Interface mutations in an antibody Fv designed against the citrate lyase gamma chain

The starting design is an antibody Fv that sits across the strands of the bacterial citrate lyase gamma chain, with its light chain (LC) supplying most of the interface and its heavy chain (HC) contributing through CDR-H3.

Target sequence: MKPKHKAQAGTFESSDIMVLIEPINDGEENSIELSSNVDKHFSQQIKNAINQVLEAYDISGVHLIAKDKGALTPTIKARVETAVKRSLDMQKGTLQ

Starting design: VH: QVQLQESGPGLVKPSQTLSLTCSFSGFSESVSKMDAGWIRQPSGKGLEWLAYIYRSGSTDYNPSLKSRLTISKDTSKNQVSLKITSVTAADTAVYFCARATRRPFDYWGQGTLVTVSS VL: DIQMTQSTSSLSASVGDRVTITCRASQRIDHQIAWYQQKPGKAVKLLIYYNFLLRSGVPSRFSGSGSGTDYTLTISSLQQEDFATYFCQQMYSPHITFGQGTKLEIK

A model of the two together, with the target as the first chain:
Amino acid sequence: MKPKHKAQAGTFESSDIMVLIEPINDGEENSIELSSNVDKHFSQQIKNAINQVLEAYDISGVHLIAKDKGALTPTIKARVETAVKRSLDMQKGTLQ
Amino acid sequence: QVQLQESGPGLVKPSQTLSLTCSFSGFSESVSKMDAGWIRQPSGKGLEWLAYIYRSGSTDYNPSLKSRLTISKDTSKNQVSLKITSVTAADTAVYFCARATRRPFDYWGQGTLVTVSS
Amino acid sequence: DIQMTQSTSSLSASVGDRVTITCRASQRIDHQIAWYQQKPGKAVKLLIYYNFLLRSGVPSRFSGSGSGTDYTLTISSLQQEDFATYFCQQMYSPHITFGQGTKLEIK
Repeated sequence: MKPKHKAQAGTFESSDIMVLIEPINDGEENSIELSSNVDKHFSQQIKNAINQVLEAYDISGVHLIAKDKGALTPTIKARVETAVKRSLDMQKGTLQ
Repeated sequence: QVQLQESGPGLVKPSQTLSLTCSFSGFSESVSKMDAGWIRQPSGKGLEWLAYIYRSGSTDYNPSLKSRLTISKDTSKNQVSLKITSVTAADTAVYFCARATRRPFDYWGQGTLVTVSS
Repeated sequence: DIQMTQSTSSLSASVGDRVTITCRASQRIDHQIAWYQQKPGKAVKLLIYYNFLLRSGVPSRFSGSGSGTDYTLTISSLQQEDFATYFCQQMYSPHITFGQGTKLEIK
């Protein structure tokens, strides 16, 4: 699946992650731009969690931008999943 | 070590076509895997984006100048080029080429001055 | 097209000061902003992209903030080498536009 438009999820609050997602040109590989206060080892773990969600939805042609404020893995996956669903117009809506 | 170098005529007469070339060196990837753009700056003024070429070969142009602009790649020479037709004194500026990934320009040349004068 | 406005054309500050430079978009751009530094005789440098990503090799005293239409570049402790002109650029539309620039003068 390929994102239809830009989308975002999450916040800049402590223990959260802000996630932006945008479609990119056909034939380009997925890419992740991450800003986090953790060391490089834990940054790769965050990228791995992000990639697990992208793989689970069979997402291609995406650039994902994230700012981590100490989010736990379940929060990271939830925010990425929400951004992915919004970008595909698979949104249930937060209300109604 | 990585470098973008603009090359141009310096002086162009009104109504002529301005041709600019940007050479990429020191990068680990060919221009075929990069986006690129051209930006100009008239003396004492701000930056004006002109054209963008995607790694796919697709292009976007500044709408106010679109009919006069052509951006292209030459992957065999590792170059990106810009043509501006029907130049006037308003086209006098320093011209920059730049590499992009997804619209932010992460490497710029030092610029080349082009003067349009009769 | 999305207009980018830097209402302040120049600022004066001293080494060690905290400096803020503002940029306003004519519509929401949702963090899709880049900041550049231009010095005379030097190549333009990318500092910040997507509002909150610091380019590799840029000192951590530089940061971006803001949301919606209003964005700010902050230099937390001004250094002598930070004398330059700073431009914002929206990344939201393929029709790229820049702010007019803010010249930072060091006293």

Numbering is sequential along each chain, and residues without an HC or LC prefix belong to the target. CDR-L1 and CDR-L2 cover a hydrophobic patch formed by F12, L20 and I65, while LC Y49 and LC Y50 hydrogen-bond to E33 and E22, respectively. However plausible, all structures and binding effects described here are computed rather than measured. Each variant is made from, and compared with, the parent sequence, meaning the best design so far.

LC D30W replaces a CDR-L1 aspartate that grazes Q8 and L20. Against the target, the variant is predicted to perform on par with the parent sequence, which is retained. The tryptophan rests against Q8, but LC Q32 loses its packing with K6, perhaps cancelling any benefit.

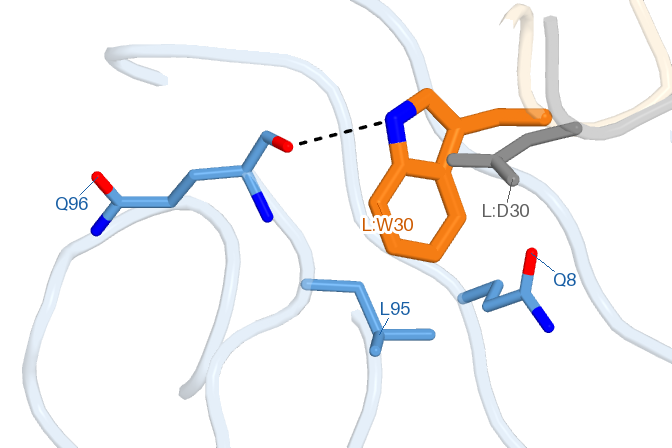
LC D30W, with the old side chain in gray, the new one in orange, and target residues Q8, L95 and Q96 in blue. Only one of the repeated predictions is pictured each time, with dashes for its possible hydrogen bonds; only those that persist from model to model count as bonds in the text.

HC R55N alters a CDR-H2 arginine with no persistent target contact. In comparison to the parent sequence, the binder shows a large loss of predicted affinity, and the mutation is dropped. The complex cannot be modelled reliably, and the contacts offer no explanation.

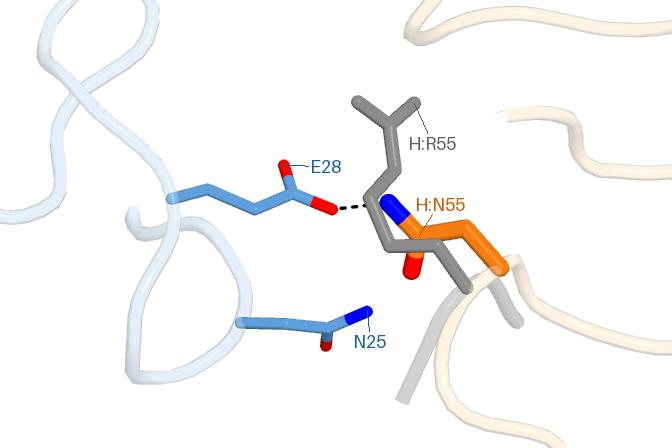
HC R55N, shown with target residues N25 and E28.

LC L53I changes a CDR-L2 leucine lying against E33, S35 and I65. The variant is expected to bind far less strongly and is discarded. No dependable binding mode emerges. Since hydrophobicity is preserved, the difficulty may be the shape of isoleucine, which branches closer to the backbone.

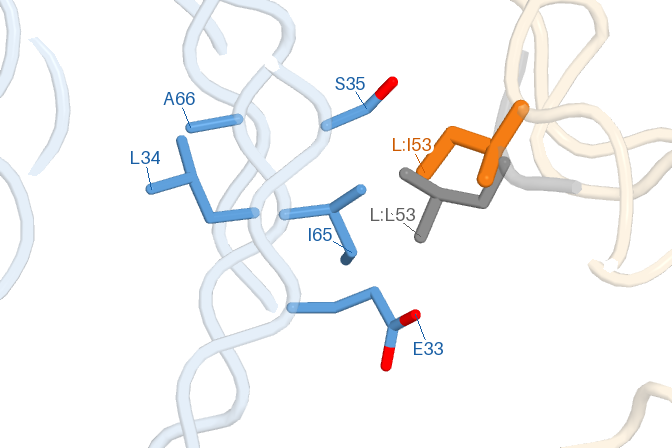
LC L53I beside target residues E33, S35 and I65.

LC H31F replaces the CDR-L1 histidine that meets F12 and L20. The variant is predicted to perform better and becomes the parent sequence. Phenylalanine keeps both contacts and adds M18, probably because a nonpolar ring suits this hydrophobic patch better than a polar imidazole does.

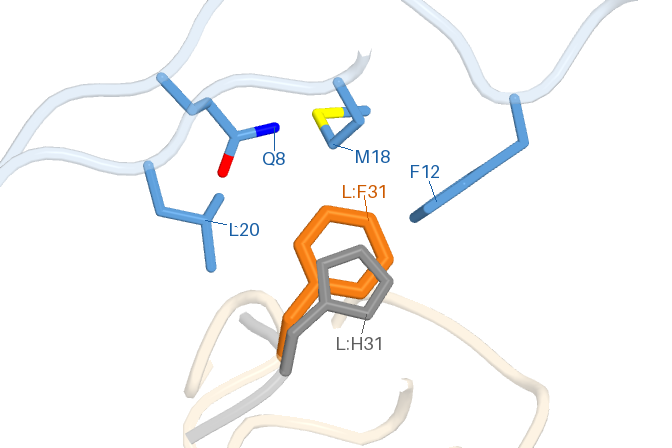
LC H31F with target residues F12, M18 and L20.

LC Q32K changes the neighbouring glutamine, which lies against K6 and hydrogen-bonds to it. Computed affinity falls steeply, so the parent sequence stands. The Fv can no longer be placed with confidence. Repulsion between the new lysine and K6 is possible, although this does not establish that every positive side chain is disfavored here.

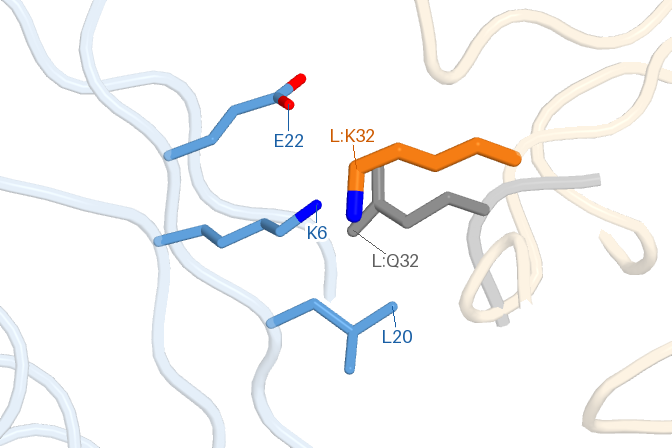
LC Q32K near target residues K6, L20 and E22.

HC R102T removes a CDR-H3 arginine that contacts I24 and H63 and forms a salt bridge with E28. The variant is expected to bind about as strongly and is not adopted. Threonine stays against H63 and adds a backbone hydrogen bond to it. Both HC R102 and HC R55 give up salt bridges to E28, but new packing on N25 and L20, and less repulsion between HC R103 and K6, may compensate.

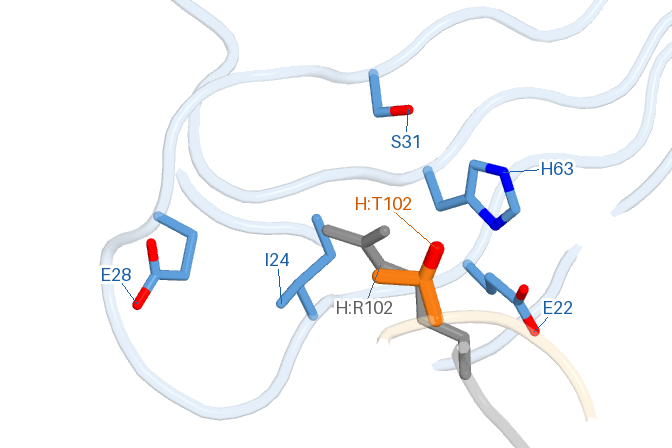
HC R102T with target residues I24, E28 and H63.

LC Q32Y again replaces the glutamine bonded to K6. The variant performs far better in prediction, and the mutation joins LC H31F in the parent sequence. Tyrosine lies against both K6 and E22, taking over the E22 packing from LC Y50. Its ability to span the two residues plausibly accounts for the gain.

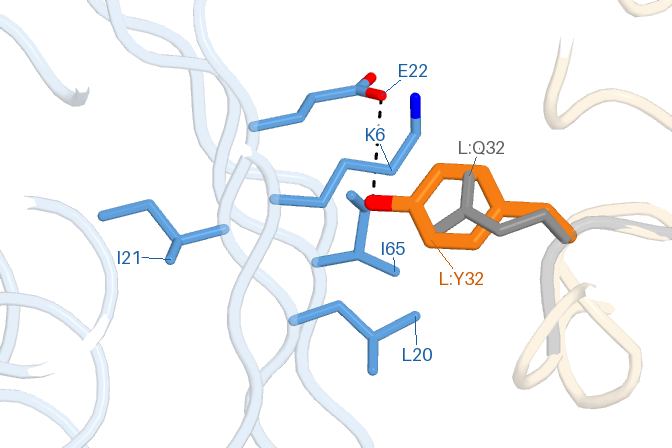
LC Q32Y beside target residues K6, L20 and E22.

LC Y92L changes a CDR-L3 tyrosine that holds K6 through packing and a backbone hydrogen bond. The binder shows a loss of predicted affinity, and tyrosine is kept. Leucine still touches K6 but lacks the hydrogen bond, and the E22 packing reverts from LC Y32 to LC Y50. Either change could contribute.

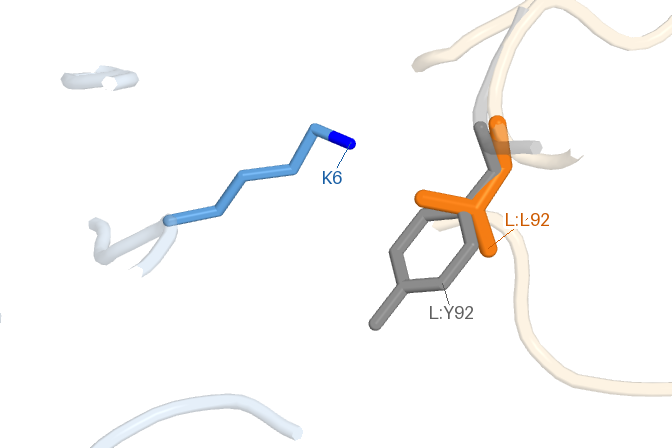
LC Y92L next to target residue K6.

LC L53D puts a charge in place of the leucine covering E33, S35 and I65. The variant is expected to bind much less strongly and is set aside. Aspartate gains a hydrogen bond to S35 and a salt bridge with K67, but LC Y49 and LC Y50 lose their hydrogen bonds, and LC F31 leaves M18. A carboxylate probably sits poorly between acidic E33 and nonpolar I65.

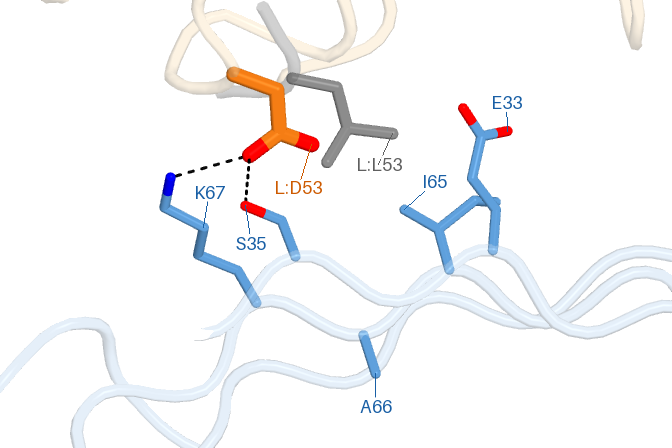
LC L53D with target residues E33, S35, I65 and K67.

LC N51S alters a CDR-L2 asparagine that makes no lasting contact with the target. Predicted performance matches that of the parent sequence, which is retained. Serine does not engage the target either, which likely explains the indifference.

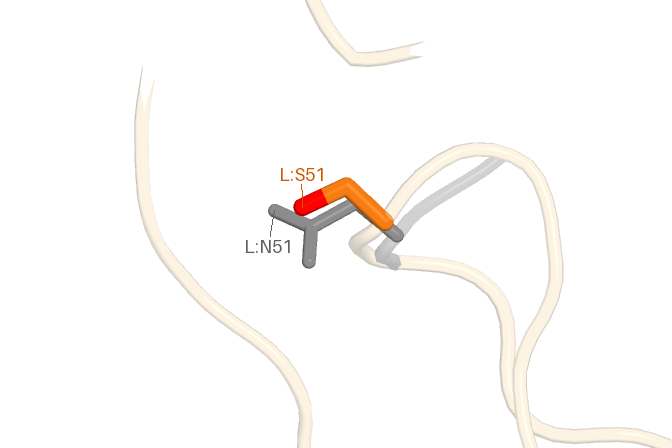
LC N51S, with no target residue near enough to be drawn.

HC P104Y replaces a CDR-H3 proline that also lacks a stable target contact. The binder shows a gain in computed affinity, and the mutation is carried forward. Tyrosine only brushes E33, but HC Y54 now meets N25 and HC R55 meets G27. The benefit may therefore be indirect, a resettling of the HC that outweighs the lost contact of HC R102 with I24 and the approach of HC D35 to the like-charged E28.

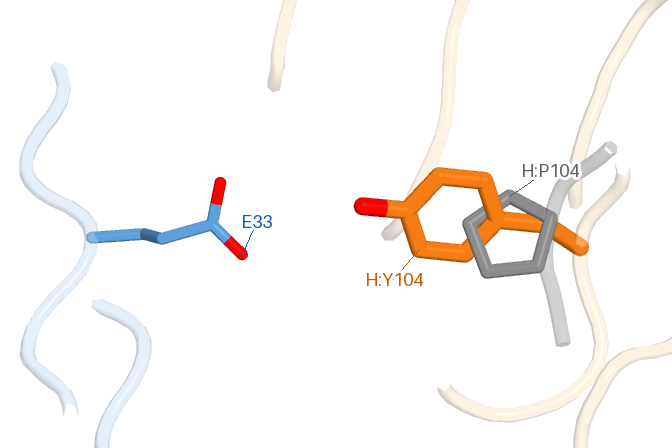
HC P104Y near target residue E33.

LC F31Y adds a hydroxyl to the ring covering F12, M18 and L20. The variant is expected to bind about as strongly, and phenylalanine stays. Tyrosine keeps these contacts and reaches Q8, while LC F52 picks up M18. The ring common to both residues seems to provide what matters.

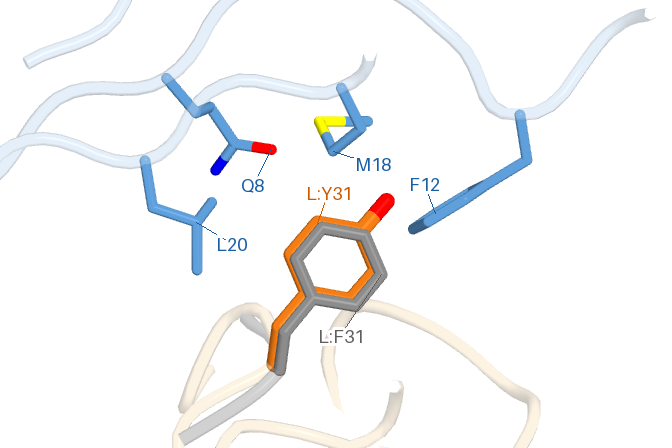
LC F31Y with target residues Q8, F12, M18 and L20.

LC Y50G removes a CDR-L2 side chain that hydrogen-bonds to E22 and rests on H63 and I65. The variant is predicted to perform far worse and is discarded. Glycine retains only a marginal contact with I65. New interactions elsewhere, including a salt bridge from HC R103 to E22, apparently cannot replace the ring and its hydroxyl.

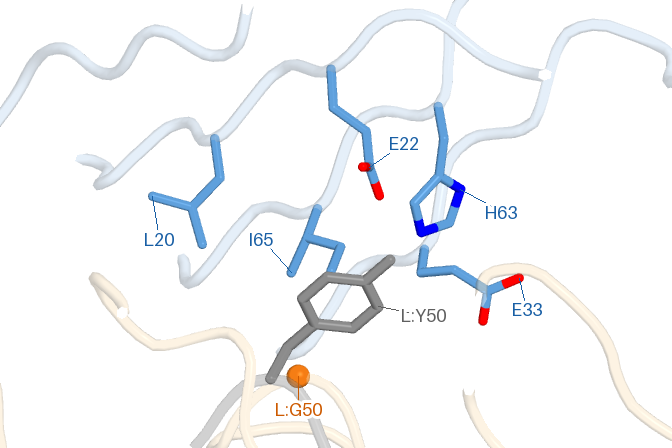
LC Y50G beside target residues E22, H63 and I65.

LC Y32R replaces the tyrosine that spans K6 and E22 and, in the present parent sequence, hydrogen-bonds to E22. Modelled affinity is essentially unchanged, and tyrosine remains. Arginine lies along K6 and L20 and forms a salt bridge with E22, apparently an equivalent arrangement. Positive charge alone is thus unlikely to explain the earlier lysine result.

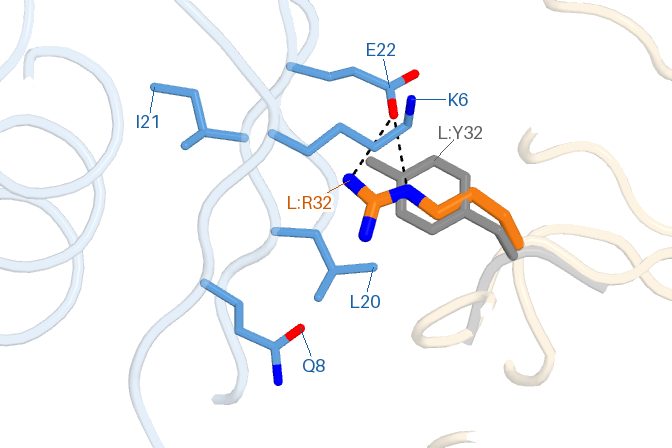
LC Y32R near target residues K6, L20 and E22.

LC F52S changes the CDR-L2 phenylalanine seated among F12, L20, I65 and K67. The variant is expected to bind far less strongly and is dropped. Serine makes only a backbone hydrogen bond to K67, while LC Y32 and LC Y50 lose packing with E22 and H63. The ring probably both covers the hydrophobic patch and steadies its neighbours.

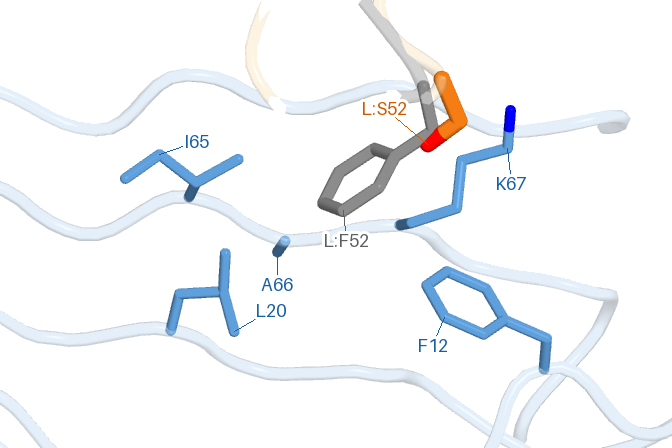
LC F52S with target residues F12, L20, I65 and K67.

LC Y32S puts a short polar side chain in place of the tyrosine contacting K6 and E22. The variant performs worse in prediction and is not kept. Serine scarcely reaches K6, and LC Y92 loses its backbone hydrogen bond to that lysine. A hydroxyl seems insufficient without the length to reach E22.

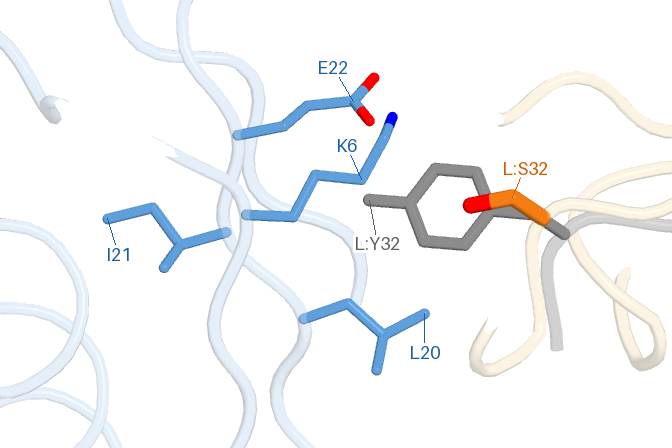
LC Y32S beside target residues K6 and E22.

LC L53N substitutes a neutral amide for the leucine on E33, S35 and I65. The binder shows a large loss of predicted affinity, and leucine is retained. Asparagine merely skims these residues, and CDR-H2 loses packing on N25, G27 and E28. Taken with isoleucine and aspartate, this suggests that both the shape and the nonpolar character of leucine matter.

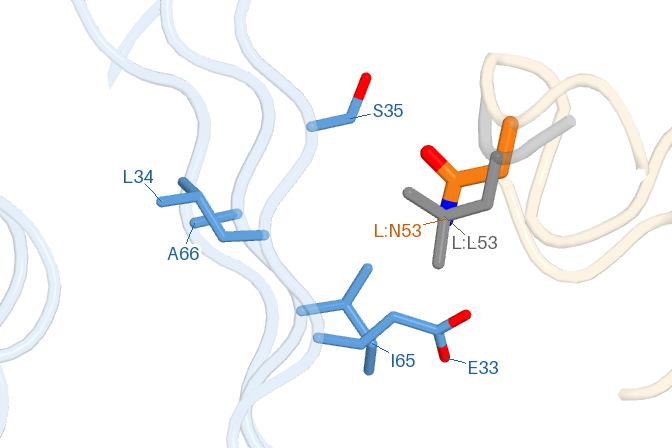
LC L53N with target residues E33, S35 and I65.

The best design overall carries LC H31F/Q32Y and HC P104Y. It is predicted to bind far better than the starting design, and its interface is modelled with confidence.

Final design: VH: QVQLQESGPGLVKPSQTLSLTCSFSGFSESVSKMDAGWIRQPSGKGLEWLAYIYRSGSTDYNPSLKSRLTISKDTSKNQVSLKITSVTAADTAVYFCARATRRYFDYWGQGTLVTVSS VL: DIQMTQSTSSLSASVGDRVTITCRASQRIDFYIAWYQQKPGKAVKLLIYYNFLLRSGVPSRFSGSGSGTDYTLTISSLQQEDFATYFCQQMYSPHITFGQGTKLEIK

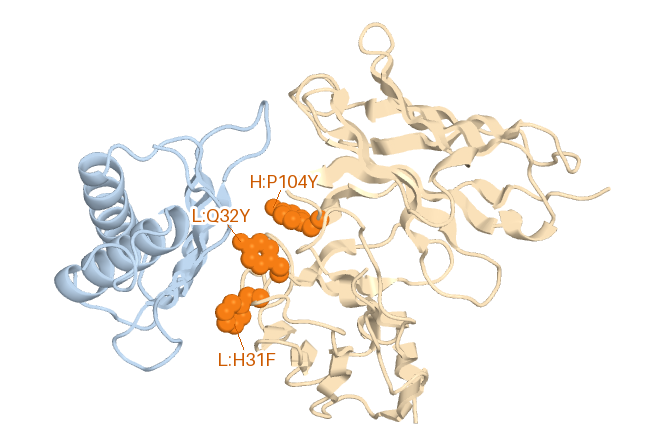
The final complex, with the target in pale blue, the binder in pale orange, and the side chains of LC H31F/Q32Y and HC P104Y as orange spheres.

The predictions favor an interface carried by the LC. The hydrophobic surface of F12, M18, L20 and I65 is best served by phenylalanine or tyrosine at LC 31, phenylalanine at LC 52 and leucine at LC 53. At its charged rim, they favor tyrosine at LC 50 for E22, tyrosine at LC 92 for K6, and tyrosine or arginine at LC 32 to span both. In the HC, arginine at 55 and tyrosine at 104 are preferred for less evident reasons, whereas LC 30, LC 51 and HC 102 tolerate the mutations examined. The changes to avoid are shrinking the interface aromatics, placing lysine at LC 32, and introducing a polar or β-branched residue at LC 53.